The target is chorismate mutase from Chloroflexota.

Target sequence: MLSKLLSLFQTTNIVSVRGATTTNSDTKKEIEIKTNKLLEEIFSSNNIRKEDILFIVFSSTEDLKSYYPATVARKNFGLINESLFSTTEPKIKNNLKLCIRILIIFKSKIPQKDLKFIYLENTKNLRIK

Starting minibinder sequence: STPLERRLEAHLDELEAALKRIAAAGGGSERAVRRAQMTTLRKMIAAMEEEGDRLTPEERAFMSLLQKMLRELEAADQ

All structures and outcomes here are computed predictions, with no experiment to confirm them.

## Mutant 1

Leu8Gly and Glu58Tyr alter the starting binder's helices 1 and 3, where Leu8 touches target Met1 and Glu58 touches target Phe85. The pair appears detrimental to predicted binding and is dropped. The binder docks differently, with Gly8 grazing target Glu89, Ile92, Asn95 and Arg101, and Tyr58 against target Pro90. Glycine removes packing and can loosen a helix, but either edit could be responsible.

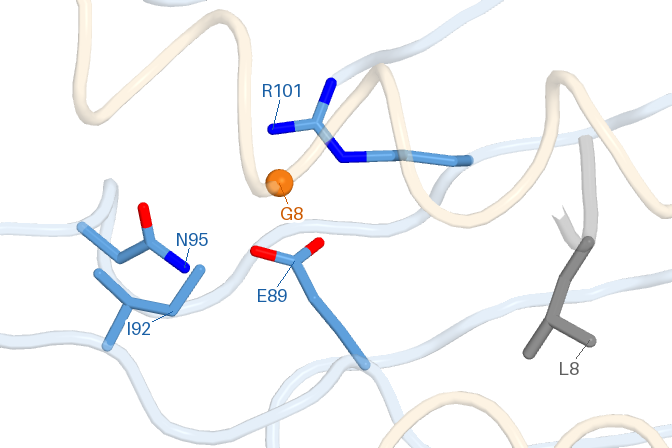
Leu8Gly near target Glu89, Ile92, Asn95 and Arg101, with the old binder overlaid on the new pose (old side chain gray, new orange, target residues blue). Only one of the repeated predictions is pictured each time, with dashes for its possible hydrogen bonds; the discussion ignores those that don't recur across predictions.

## Mutant 2

In binder helix 3, Leu65Phe replaces a leucine lying against target Phe55 and Ile105, while Glu72Ala removes a glutamate that touches target Ile14 and salt-bridges Lys107. The modelled binder may well bind just as before, so the starting design remains the current lead. Phe65 adds target Leu5 and Leu54, but Ala72 hardly reaches Lys107, and binder Glu5, Ala61 and Phe62 lose contacts. Gains and losses may cancel.

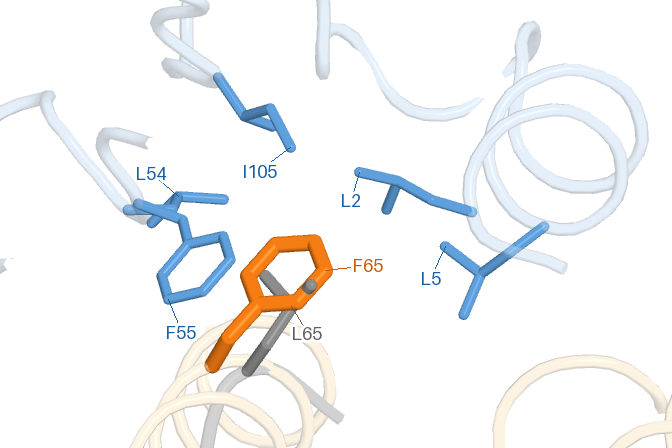
Leu65Phe among target Leu5, Leu54, Phe55 and Ile105.

## Mutant 3

Glu58Val and Phe62Arg change binder helix 3, where Glu58 meets target Phe85 and Phe62 covers target Met1 and Leu5. Note on this pair: predicted binding drops sharply. No reliable pose emerges. A charge on that hydrophobic patch is a plausible cause, though the edits are not separated.

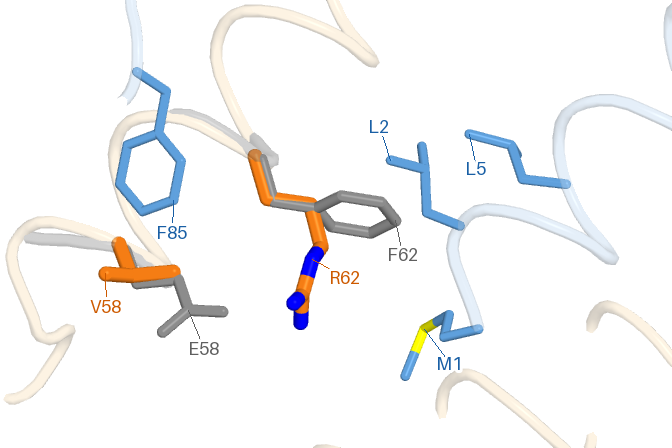
Phe62Arg and Glu58Val overlaid on the earlier pose, with target Met1, Leu5 and Phe85.

## Mutant 4

Glu16Gln neutralizes a binder helix 1 residue that salt-bridges target Lys4 and rests on target Leu8. Its predicted affinity comes out ahead, making it the current lead. Gln16 keeps the Leu8 contact without the salt bridge. The contacts do not explain the gain, though binder Asp13 also pairs with Lys4 and may make another acid unnecessary.

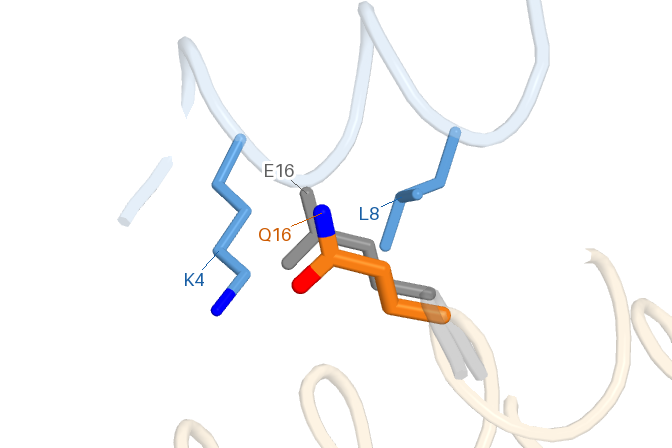
Glu16Gln beside target Lys4 and Leu8.

## Mutant 5

Gln37Arg comes with Glu58Ala. Gln37, in binder helix 2, hydrogen-bonds to the target's Leu8 backbone and Thr11 and leans on Phe9; Glu58 touches target Phe85. The edits appear strongly detrimental to predicted binding. The binder's placement becomes uncertain, perhaps reflecting altered hydrogen bonding, reduced packing on Phe85, or both.

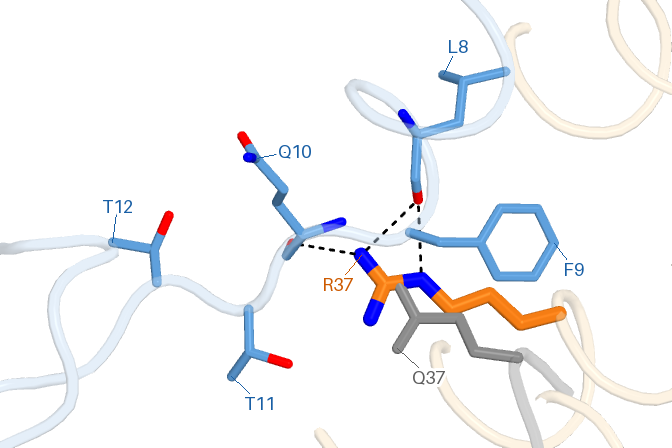
Gln37Arg with target Leu8, Phe9 and Thr11.

## Mutant 6

Glu9Leu changes a binder helix 1 contact with target Met1, and Leu73Ala shortens a helix 3 contact with target Phe9 and Thr12. With both, the modelled binder may well bind far less avidly. It finds no dependable pose. Alanine may leave Phe9 poorly covered, although Glu9Leu could also contribute.

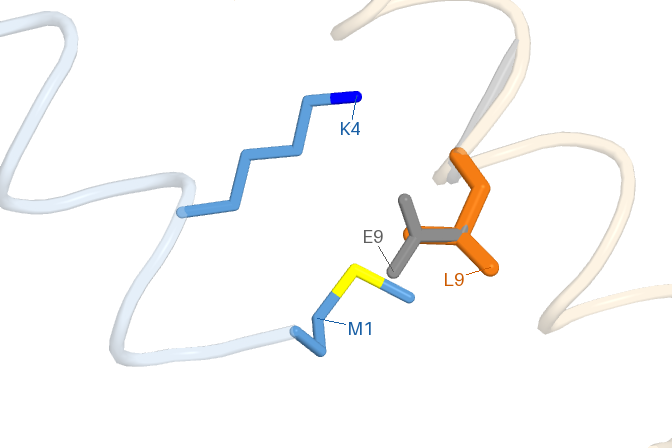
Glu9Leu overlaid on the earlier pose, near target Met1 and Lys4.

## Mutant 7

Gln37Phe and Glu58Trp put aromatics where binder Gln37 meets target Leu8, Phe9 and Thr11, and binder Glu58 meets target Phe85. Note on these edits: computed binding falls steeply. The docking is unresolved. Phenylalanine cannot supply glutamine's hydrogen bonds, and either ring might crowd the interface.

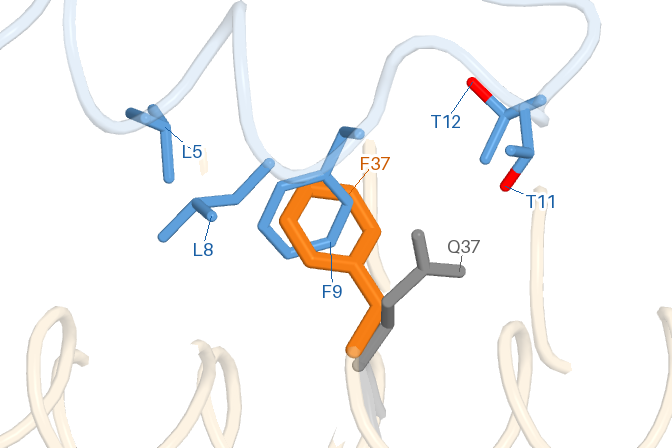
Gln37Phe overlaid on the earlier pose, near target Leu8, Phe9 and Thr11.

## Mutant 8

Gln37Arg is now paired with Lys68Arg. Binder Gln37 holds the target's Leu8 backbone and Thr11; Lys68, in binder helix 3, lies against target Leu54 and hydrogen-bonds to its backbone and to Ser83. Predicted affinity comes out far behind the current lead. No trustworthy pose results, possibly because these polar sites accommodate the larger arginines poorly.

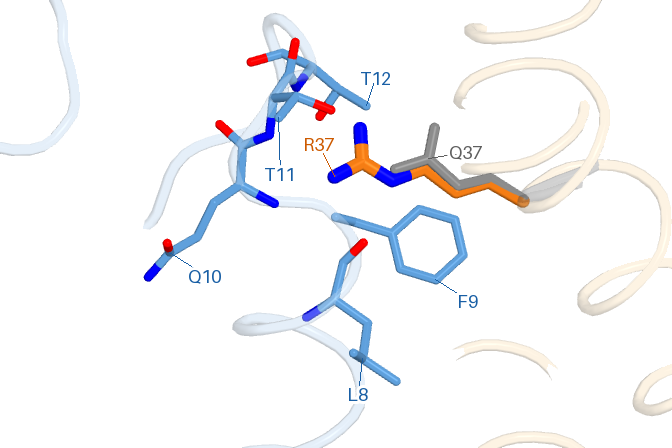
Gln37Arg overlaid on the earlier pose, along target Leu8 through Thr12.

## Mutant 9

Glu9Ile and Leu65Asp replace binder residues touching target Met1 and the target's Phe55/Ile105 patch, respectively. The combination appears harmful to predicted binding. The pose shifts, bringing Ile9 onto target Phe9 and Thr12 and leaving Asp65 just brushing Met1. The cost of burying aspartate may drive the rearrangement.

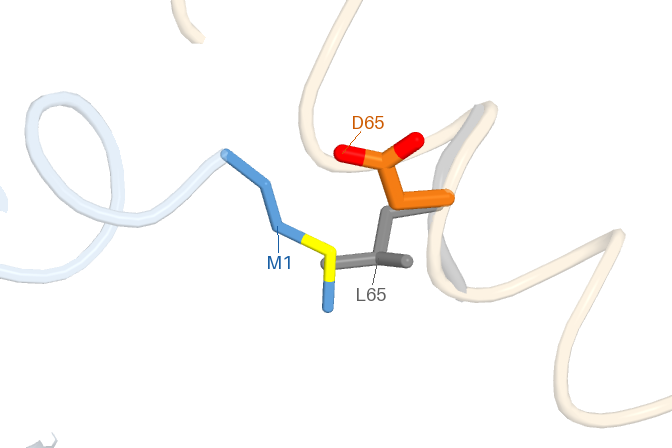
Leu65Asp near target Met1, with the old binder overlaid on the new pose.

## Mutant 10

Leu15Met alters a binder helix 1 contact with target Leu8 and Phe9, and Glu58Leu alters the contact with target Phe85. With these edits, the modelled binder may well bind less avidly. Both new side chains keep the same partners, so the contacts leave the decline unexplained.

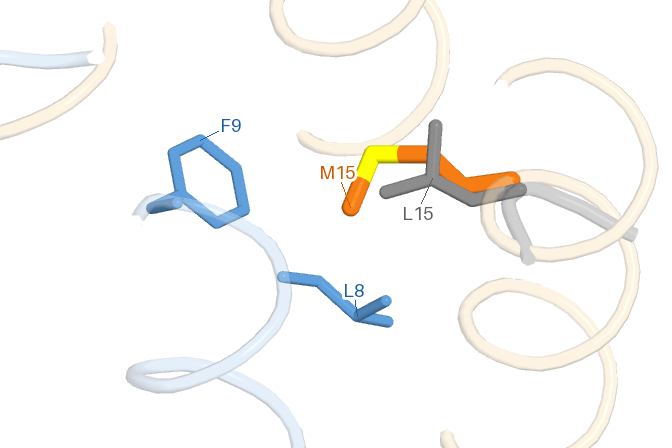
Leu15Met against target Leu8 and Phe9.

## Mutant 11

Leu8Glu and Leu73Ile replace binder leucines, the first touching target Met1 and the second target Phe9 and Thr12. Note on the pair: expected binding goes far down. No pose is well supported. A charge beside Met1 may be unfavorable, and β-branched isoleucine may fit the helix less well.

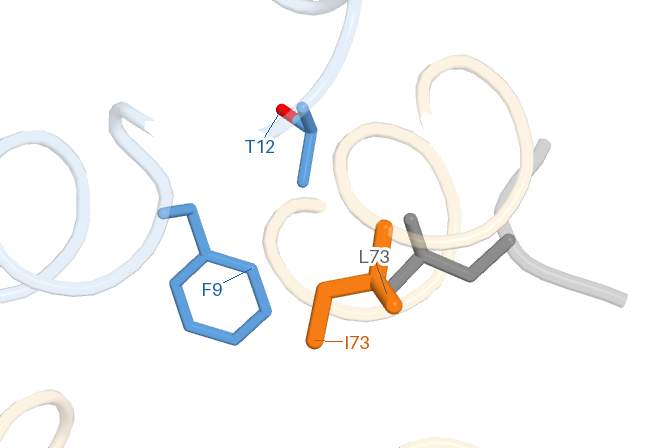
Leu73Ile overlaid on the earlier pose, near target Phe9 and Thr12.

## Mutant 12

Glu5Asp shortens a binder helix 1 residue touching target Met1. Glu72Ile replaces a glutamate that, in the current lead, touches target Leu54 and salt-bridges Lys107. Predicted affinity comes out ahead, and both edits are carried forward.

Asp5 scarcely reaches Met1, while Ile72 nestles against target Ile14, Leu54 and Lys107. Binder Leu65 gains target Leu54, and binder Gln37 loses its bond to target Thr11. Hydrophobic packing at position 72 plausibly outweighs the lost salt bridge, though Glu5Asp may share the credit.

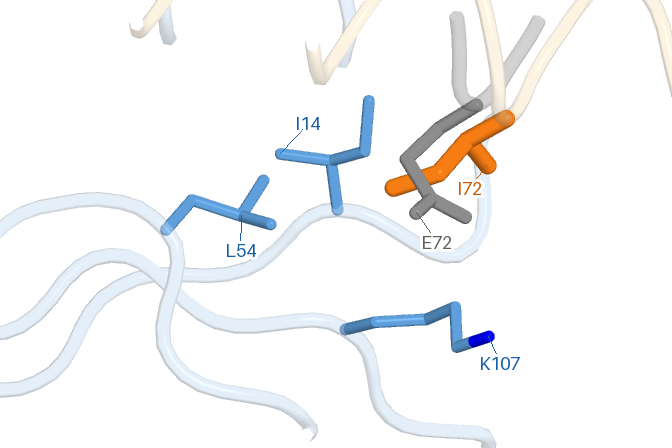
Glu72Ile among target Ile14, Leu54 and Lys107.

## Mutant 13

Gln37Tyr alone replaces the binder glutamine that bonds to the target's Leu8 backbone and touches Phe9. The edit appears severely detrimental to predicted binding. The binder has no settled placement. This isolated change suggests that a bulky ring cannot stand in for the slender, hydrogen-bonding amide.

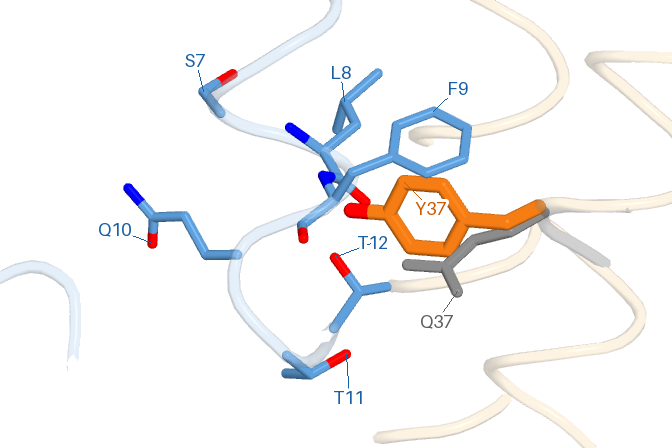
Gln37Tyr overlaid on the earlier pose, along target Ser7 through Thr12.

## Mutant 14

Gln37Arg and Lys68Arg return on the updated binder, where Gln37 bonds to the target's Leu8 backbone and Lys68 to its Leu54 backbone and Ser83. The modelled binder may well bind less avidly than the current lead. The arginines keep those bonds and add others to the backbones of target Gln10 and Ile53, respectively, but binder Leu73 loses target Thr12. Unlike mutant 8, this one holds a pose, yet the extra bonds apparently do not repay the added bulk.

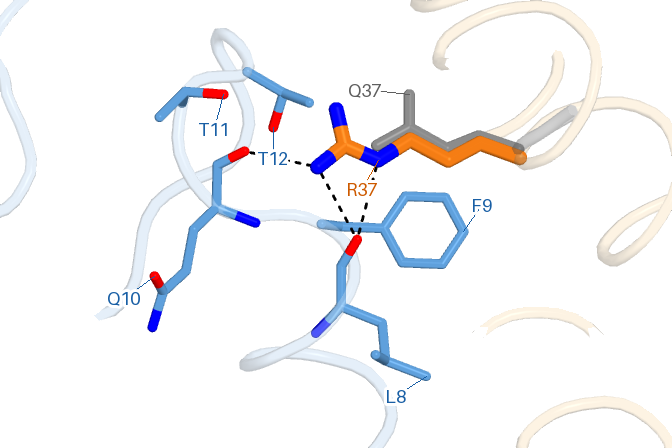
Gln37Arg with target Leu8, Phe9 and Gln10.

## Mutant 15

Ile72Val and Ala75Glu sit near the end of binder helix 3. Ile72 touches target Ile14, Leu54 and Lys107, while Ala75 has no lasting target contact. Note on these edits: predicted binding goes up, and this becomes the current lead. Val72 keeps the same partners, and Glu75 forms a salt bridge with Lys107. Combining hydrophobic packing with a restored charge pair probably helps, though neither edit is tested alone.

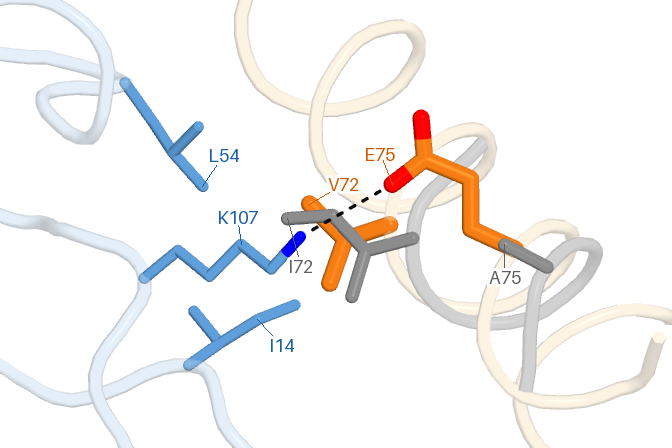
Ile72Val and Ala75Glu with target Ile14, Leu54 and Lys107.

## Mutant 16

Leu8Trp enlarges a binder contact with target Met1, while Phe62Val shrinks one with target Met1 and Leu5. Computed affinity comes out far behind the current lead. No convincing pose remains. Tryptophan may crowd Met1, or valine may leave a gap over Leu5.

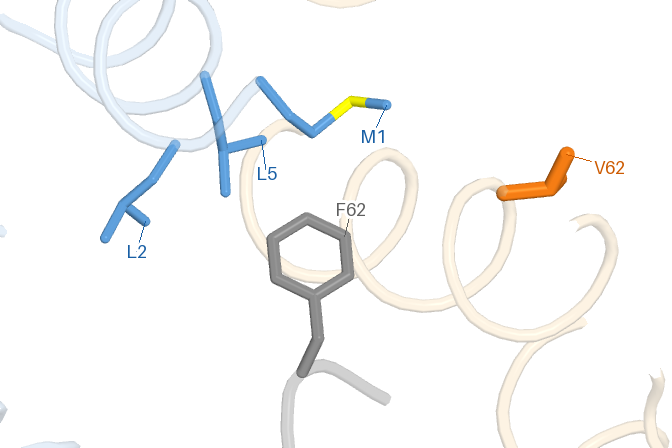
Phe62Val overlaid on the earlier pose, near target Met1, Leu2 and Leu5.

## Mutant 17

Leu15Phe and Leu41Tyr replace leucines in binder helices 1 and 2. Both touch target Phe9, and Leu15 also meets target Leu8. The pair appears highly detrimental to predicted binding. The docking is uncertain, possibly because the space around Phe9 is too tight for more rings.

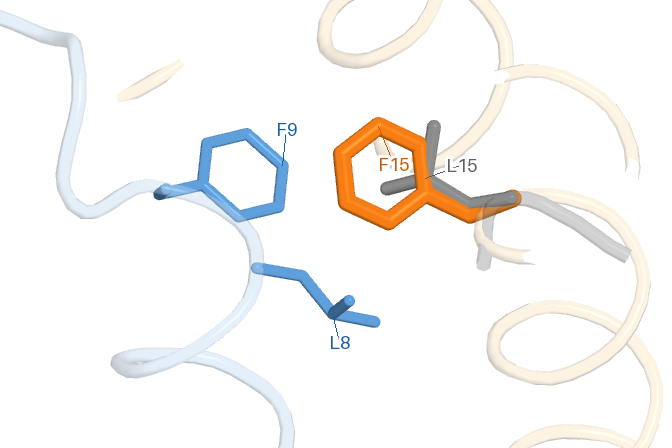
Leu15Phe overlaid on the earlier pose, near target Leu8 and Phe9.

## Mutant 18

Gln16Asn shortens a binder contact with target Leu8, and Leu65Lys charges the position facing target Phe55 and Ile105. With both, the modelled binder may well bind much less avidly. It adopts no reliable pose. As with Leu65Asp, charge on a hydrophobic patch is a likely cause, but the companion edit may matter too.

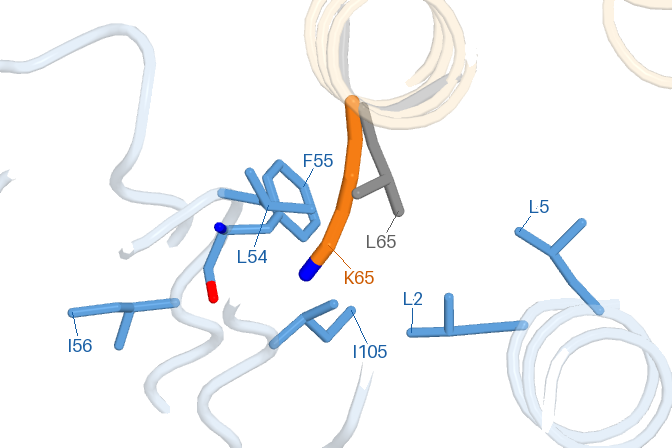
Leu65Lys overlaid on the earlier pose, near target Leu54, Phe55 and Ile105.

## Final design

The best design is mutant 15, carrying Glu5Asp, Glu16Gln, Glu72Val and Ala75Glu. Its predicted binding is far better than the starting design's, and its interface is modelled with confidence.

Final sequence: STPLDRRLEAHLDELQAALKRIAAAGGGSERAVRRAQMTTLRKMIAAMEEEGDRLTPEERAFMSLLQKMLRVLEEADQ

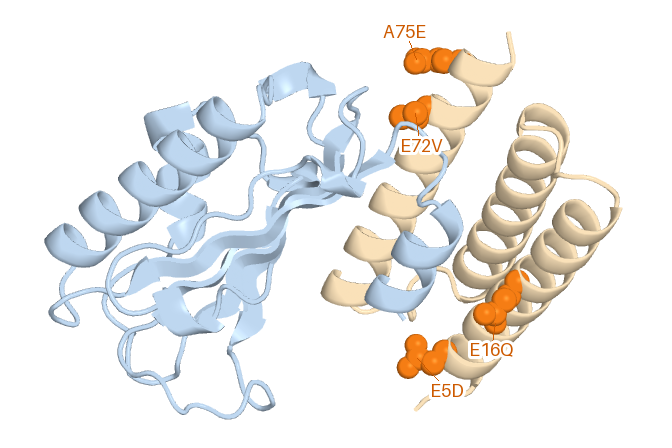
The final complex, with the target pale blue, the binder pale orange and side chains that differ from the start as orange spheres.

## What the target wants

The predictions favor a hydrophobic cradle around target Met1, Leu5, Leu8 and Phe9, built from binder leucines 8, 12, 15, 19, 41, 66 and 73, plus Phe62 and Met69. They also favor a nonpolar residue at binder position 65, against target Phe55 and Ile105, and valine or isoleucine at 72, against target Ile14 and Leu54.

Around this core, the preferred binder places Gln37 at the target's Leu8 backbone and Lys68 at its Leu54 backbone and Ser83. Binder Asp13 and Glu75 pair with target Lys4 and Lys107, respectively, while binder position 16 does better with glutamine than glutamate. Binder Glu58 stays on target Phe85; every replacement fares worse, though always alongside another edit.

The predictions disfavor aromatics or arginine at binder position 37, charge at 8, 62 or 65, larger rings around target Phe9, and smaller side chains at binder 62 or 73. Of these warnings, only tyrosine at 37 rests on a single edit; the rest are inferred from pairs.